User: What is the target, and where does the binder sit?

Model: It is a YbaK/aminoacyl-tRNA synthetase-associated domain-containing protein from unclassified Candidatus Omnitrophota, possibly just one domain of it. The site spans several loops and neighbouring strands and helices. Every structure and binding outcome here comes from prediction, not measurement.

User: Here is the target sequence: MKTVNTLYDFLMEKHVPFQTIPHQKTYTALSTANEEHVPPRQVAKAVIVKADGTDVMVVIPANRMLNLFKLSDALGTTSIKVEEEREFKELFPGCELGAMPPIGSLYDMPSIVDVRLTENKEIFFNGGTHKESVKIATADFLRISEAEIADLVAE

And the starting 94-residue minibinder, our first reference: SRKLLTKEEAEDMLGYFIMIMAMLPFENEDGKYDEKLEELLYEMANLVDKLGQLVDEYIEKGLKDEELNEKIYDARDELEELKDEIEEHKKKLQ

The two are predicted to dock like this:
């Protein structure tokens, strides 16, 4: 089961300093950014897609919209479908929907990160529930994620 | 009044809009992001939070509260309308 404790164990094992930030319950990354008074460009949200049969974690800023054409081009795929809630529950047991940490390697899932997130010194993301965020250095996030980086969002 | 939602139906409804909010795709490469689209996305985020609060309360009260059930359906309808408005605005940006 991937829980908040599993995330913390993962970060500790990877020697990543992190801060936990409890907050009032929210349901979207954009709402979380508002609740925490953090610029939404620093808040990462994860979208899970099936690209040519492979589950991929797509990570973009909370205030941006995924561009499927750019994603398809970056992945070199022709078939992309956003995973539905039922499939999420199988992939992320113990996580509240929409609150999964955007760290694909935590779930043995390939991931791709929008280049705009790399422009921040630190990033914020939900820690498995809608009541807690985690803040880490962007350099650490990129190192432990082992994600590809590309331009993925609408301009 | 509309039928009482099961826990699964209410959670699926909420999850659908959480997912829509996260990933509204632009199908064409020239999709633009303007102040109106940003305003609509914040409005949608607020409505998703409202739906989530209603769903959580409905479940906590035992899935029997007819007034909360109607508010959930009403919020779903408002979200569908806002989703359509966002999609229409996206077409204008292309």

Would skipping the binder edits Met19→Val and Tyr42→Trp mean missing a better design?

Model: Yes, this variant is predicted to bind better. In helix 1, Val19 keeps methionine's contact with target Phe88 but loses Leu97. In helix 2, Trp42 retains target Leu30 and Asn34, and its larger ring also reaches Pro40. Neither edit can be credited alone, and both enter the reference.

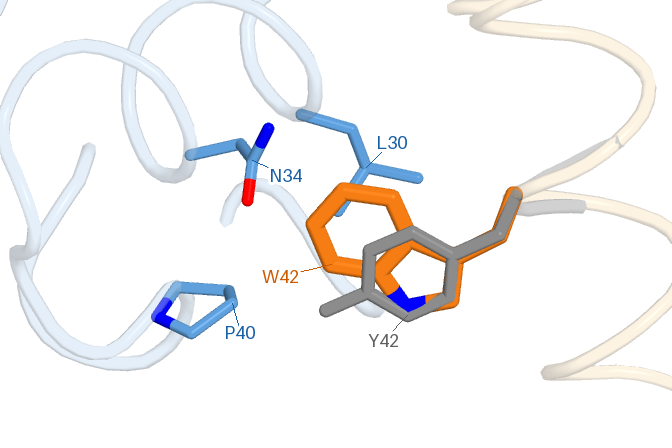
Tyr42→Trp beside target Leu30, Asn34 and Pro40, with the old side chain gray, the new one orange and target residues blue. Dashes in these pictures mark polar contacts in a single prediction; the text counts only contacts that most of the models share.

User: Predict the consequence of Ala22→Val with Gly52→Asp.

Model: Probably far weaker engagement. The backbones of Ala22 in helix 1 and Gly52 in helix 2 hydrogen-bond to target Lys45 and Tyr27, respectively. Added bulk might obstruct either close approach, but the variant cannot be placed reliably, so contacts offer no explanation.

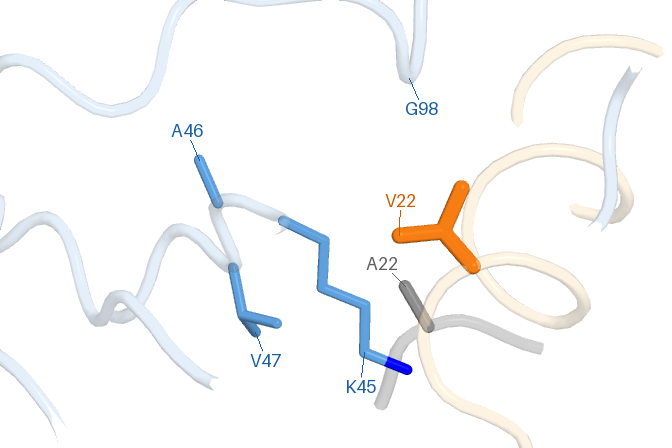
Ala22→Val beside target Lys45, Ala46, Val47 and Gly98.

User: What's the binding verdict on Ala45→His?

Model: Unfavorable: weaker predicted binding. Ala45 in helix 2 rests against target Leu30. Histidine keeps that contact and hydrogen-bonds to target Thr28, but binder Met21 and Leu24 lose packing, and Phe26 loses a backbone bond. The ring may push its neighbours off the surface.

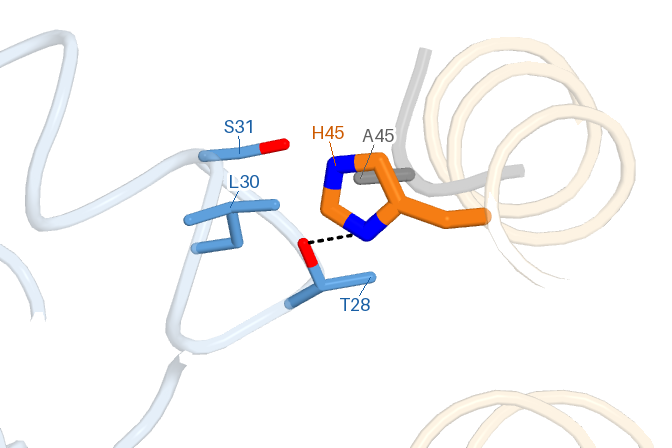
Ala45→His beside target Thr28, Leu30 and Ser31.

User: Suppose Leu24→Met were present. Would the binder be poorer?

Model: No, it is predicted to be better, and becomes the reference. Both residues at this loop position touch target Met65. Flexible methionine may let its neighbours settle, since binder Val19, Met23 and Pro25 gain contacts with target Leu97, Phe88 and Leu66, respectively.

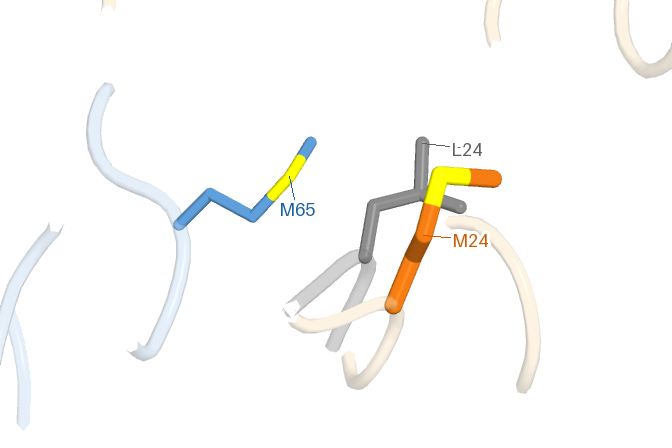
Leu24→Met beside target Met65.

User: Would I miss a better binder by dropping Asp49→His with Gln53→Asp?

Model: No, predicted binding declines sharply. In helix 2, Asp49 hydrogen-bonds to target Ser31 and the Tyr27 backbone. Histidine trades these bonds for one to the target's Lys25 backbone, and the binder shifts. Position 53 only grazes the target either way. Losing the carboxylate is a plausible cause, though it isn't isolated.

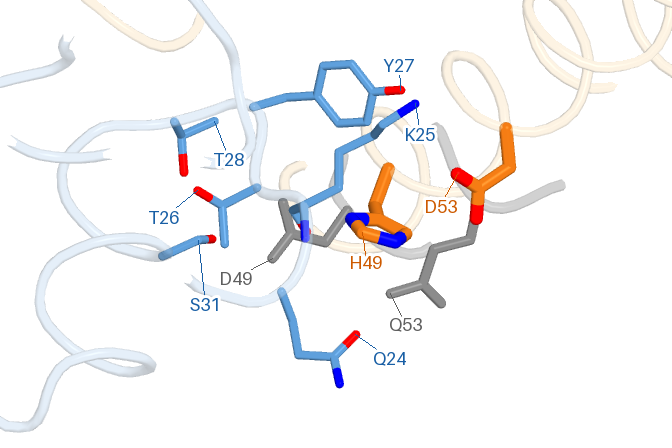
Asp49→His and Gln53→Asp beside target Lys25, Tyr27 and Ser31.

User: What should Ile18→Val, Phe26→Trp and Glu27→Tyr do to engagement?

Model: Probably weaken it greatly. Shortening Ile18 in helix 1 loosens its packing against target Tyr27 and Leu97. In the loop, Phe26 pairs its backbone with target Leu66 and Leu68, whereas tryptophan loses that pairing and lies against Leu30 and Asn63. Binder position 27 stays peripheral. The blame could be shared.

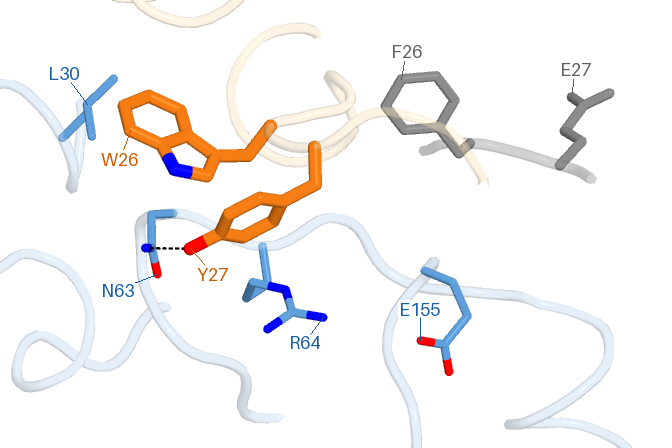
Phe26→Trp and Glu27→Tyr near target Leu30, Asn63 and Arg64, with the old binder laid onto the new pose.

User: What's the verdict on Phe26→Tyr?

Model: Favorable: stronger predicted binding, so Tyr26 joins the reference. It preserves the backbone pairing and the contacts with target Met65 and Ala154, and also reaches Asn67. The added hydroxyl may suit that polar neighbour.

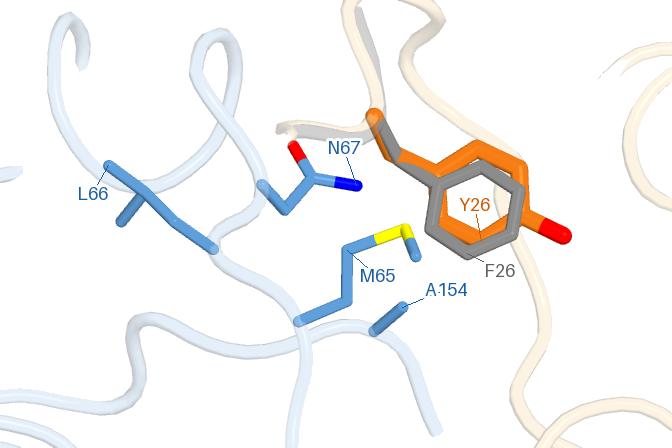
Phe26→Tyr beside target Met65, Leu66, Asn67 and Ala154.

User: With Tyr26→Phe and Ala45→Gly, would the binder be poorer?

Model: Yes, it is predicted to be poorer. Phe26 gives up target Asn67, while glycine removes the methyl group that meets target Thr28 and Leu30. Glycine may also destabilize helix 2, but the two edits' effects aren't separated.

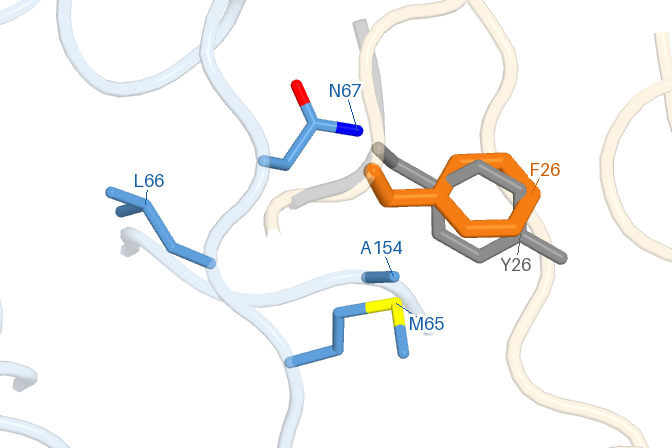
Tyr26→Phe beside target Met65, Leu66, Asn67 and Ala154.

User: Would leaving out Tyr33→Ile cost me a better binder?

Model: No, computed binding falls steeply. In the loop, Tyr33 hydrogen-bonds to the target's Asn63 backbone and lies against Asn63, Arg64, Ala154 and Glu155. Isoleucine, lacking both ring and hydroxyl, keeps only Glu155. Binder Ala22 also loses its bond to target Lys45.

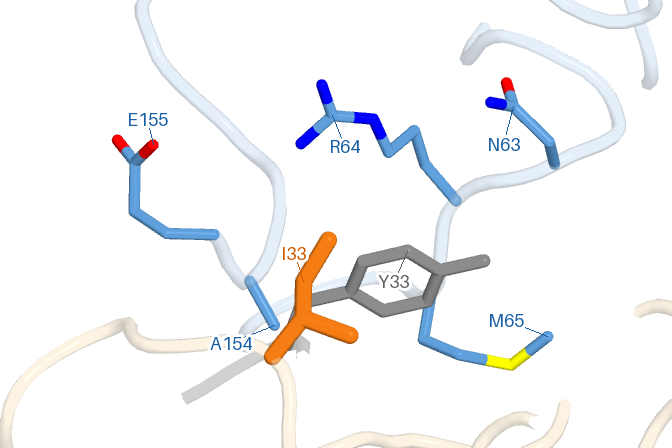
Tyr33→Ile beside target Asn63, Arg64, Ala154 and Glu155.

User: Predict the effect of Met23→Gln, Leu37→Phe and Glu38→Lys.

Model: Probably much weaker engagement. Met23 in helix 1 meets target Val47, Val82 and Phe88, while glutamine retains only Val82. In helix 2, position 37 loses target Met65 and position 38 its faint touch on Asn63, and the binder shifts. A polar amide may suit the hydrophobic patch poorly, though any of the edits could contribute.

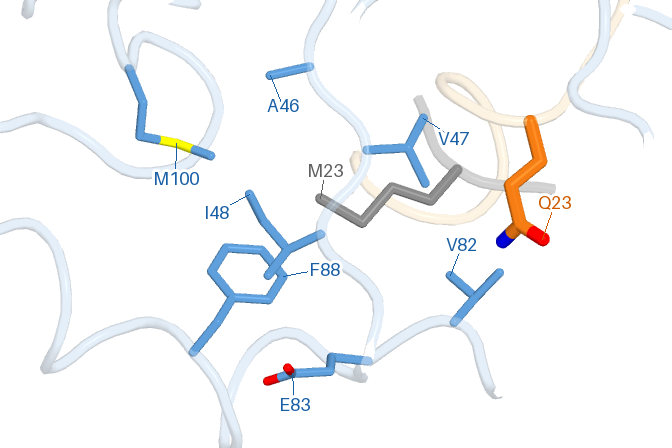
Met23→Gln beside target Val47, Val82 and Phe88.

User: What's the verdict on Ala22→Asp, Tyr26→Phe and Tyr33→Ile together?

Model: Favorable: predicted binding strengthens, and all three enter the reference. Asp22 keeps the backbone bond to target Lys45, touches Thr28 and hydrogen-bonds to the Ala29 backbone. Phe26 loses target Asn67, and Ile33 gives up tyrosine's hydrogen bond and rests against target Arg64 and Met65.

Since Tyr33→Ile alone fares badly, Asp22 plausibly compensates, as carboxylates suit the exposed backbone amides where a helix begins. Still, the gain belongs to the combination.

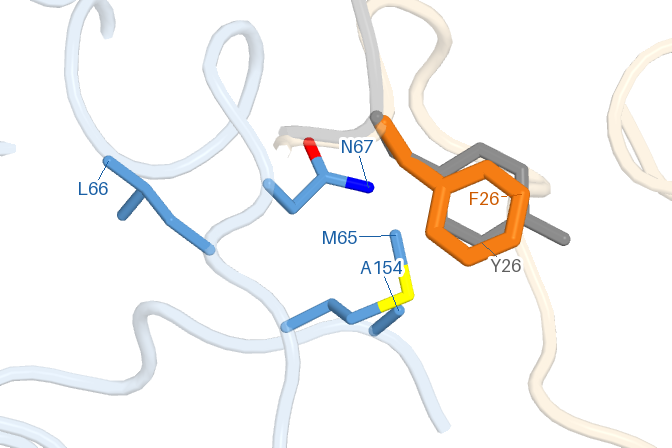
Tyr26→Phe beside target Met65, Leu66, Asn67 and Ala154.

User: Suppose we now add Met24→Leu. Would binding suffer?

Model: No, it is expected to be about as good. Leucine still touches target Met65, although binder Lys90 no longer does. Methionine's earlier advantage seems to depend on the surrounding sequence. The reference keeps Met24.

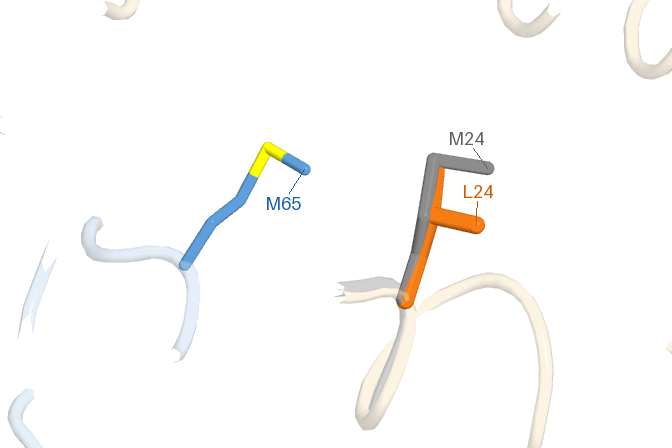
Met24→Leu beside target Met65.

User: If I drop Gly15→Pro with Glu27→Lys, do I miss a better binder?

Model: No, predicted binding is far worse. Gly15 only brushes target Leu97, as Glu27 does Leu68 and Phe69. Proline could distort helix 1, and lysine reverses a loop charge, but without a dependable model of this complex the cause stays open.

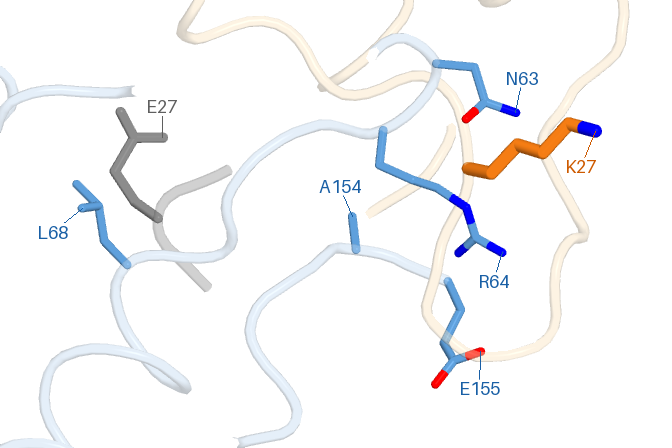
Glu27→Lys near target Asn63, Arg64 and Leu68, with the variant laid onto the earlier design's pose.

User: How would Met24→Lys with Leu41→Met affect engagement?

Model: It would probably be far weaker. Both original residues touch target Met65. Met41 in helix 2 still does, but Lys24 finds no stable partner, and binder Phe26 loses its bond to target Leu68. A charge beside this nonpolar surface is the likelier culprit, though that is an inference.

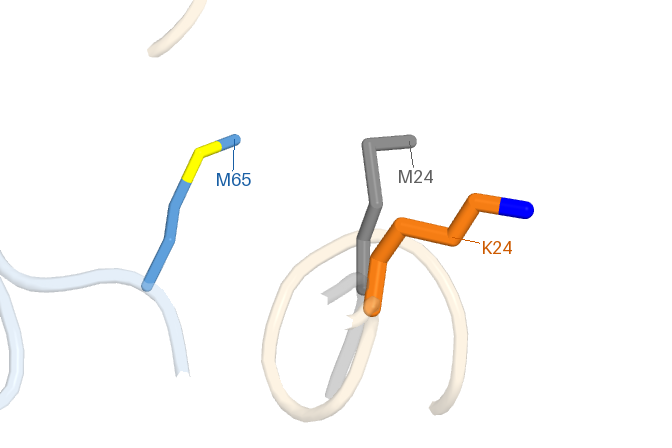
Met24→Lys beside target Met65.

User: And the verdict on Met23→Leu?

Model: Unfavorable: weaker modelled binding. Leucine keeps target Val82 but exchanges Val47 and Phe88 for Glu84. Binder Asp22 gains a salt bridge to target Lys45 while losing its earlier hydrogen bonds. Hydrophobicity alone seems insufficient here, and methionine's unbranched reach may matter.

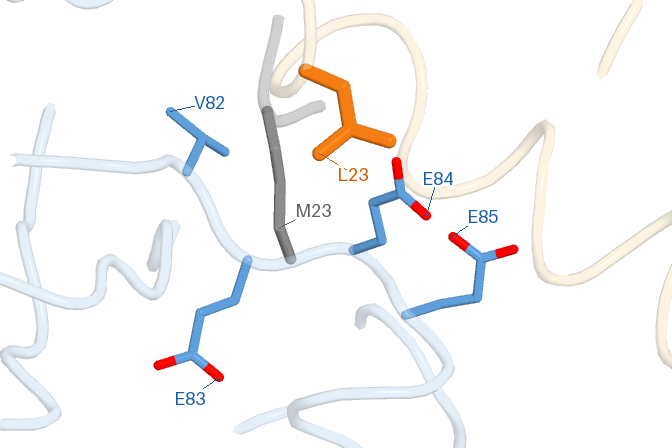
Met23→Leu near target Val82 and Glu84, with the old binder laid onto the new pose.

User: Would Leu63→Gly make the binder poorer?

Model: No, predicted binding is about the same. This binder loop position has no lasting target contact with either residue. The reference keeps leucine.

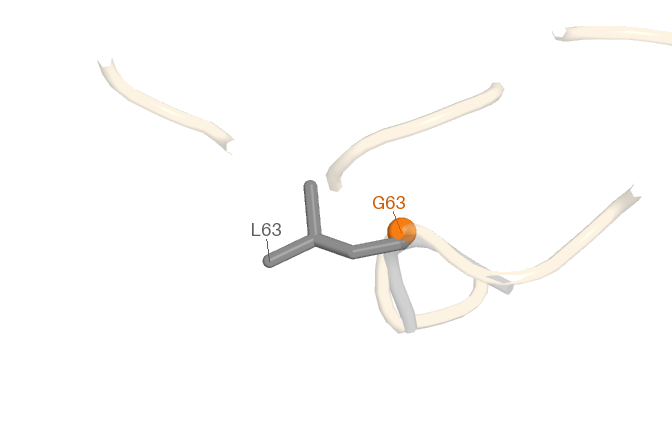
Leu63→Gly, with no target residue close enough to draw.

User: Would omitting Phe26→Tyr on this reference mean missing a better binder?

Model: No, it is predicted to bind about equally, so Phe26 stays. Both rings touch target Met65 and Ala154, with the backbone pairing intact. This time tyrosine doesn't reach target Asn67, and binder Ile33 loses target Met65, which may explain why the earlier benefit isn't repeated.

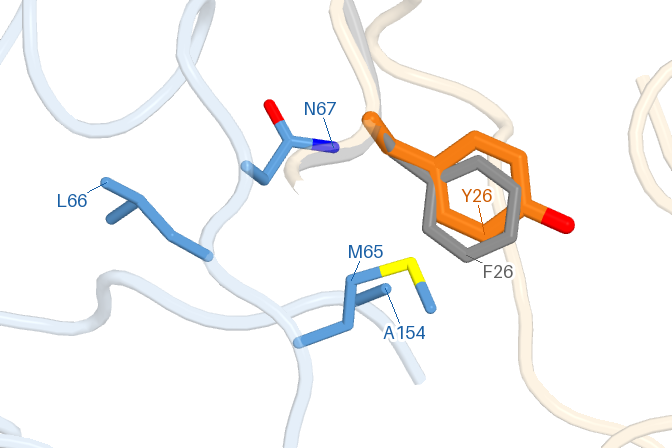
Phe26→Tyr beside target Met65, Leu66, Asn67 and Ala154.

User: Which design is best overall?

Model: The one carrying Met19→Val, Ala22→Asp, Leu24→Met, Tyr33→Ile and Tyr42→Trp. It is predicted to bind far better than the start, with a confidently modelled interface.

Its sequence is: SRKLLTKEEAEDMLGYFIVIMDMMPFENEDGKIDEKLEELLWEMANLVDKLGQLVDEYIEKGLKDEELNEKIYDARDELEELKDEIEEHKKKLQ

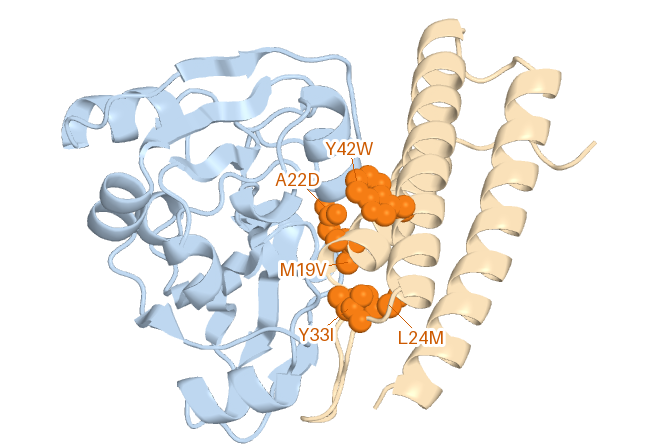
The final complex, with the target pale blue, the binder pale orange and side chains that differ from the start as orange spheres.

User: What does this target want from a binder?

Model: The predictions favor hydrophobic packing combined with backbone hydrogen bonds. Binder position 23 prefers methionine against target Val47, Val82 and Phe88, and position 24 takes methionine or leucine against target Met65. Phenylalanine or tyrosine at 26 preserves the pairing with target Leu66 and Leu68.

Along target residues 27 to 31, the favored binder places aspartates at 22 and 49 for hydrogen bonding, and a small alanine at 45. Its Val19 and Trp42 are favored as a pair. Isoleucine at 33 is supported only alongside Asp22 and Phe26, so tyrosine is otherwise the safer choice.

The predictions argue against leucine at 23 and histidine at 45. From combined edits, they also suggest avoiding glutamine at 23, lysine at 24, tryptophan at 26, proline in helix 1, replacement of Asp49, and Val22 together with Asp52.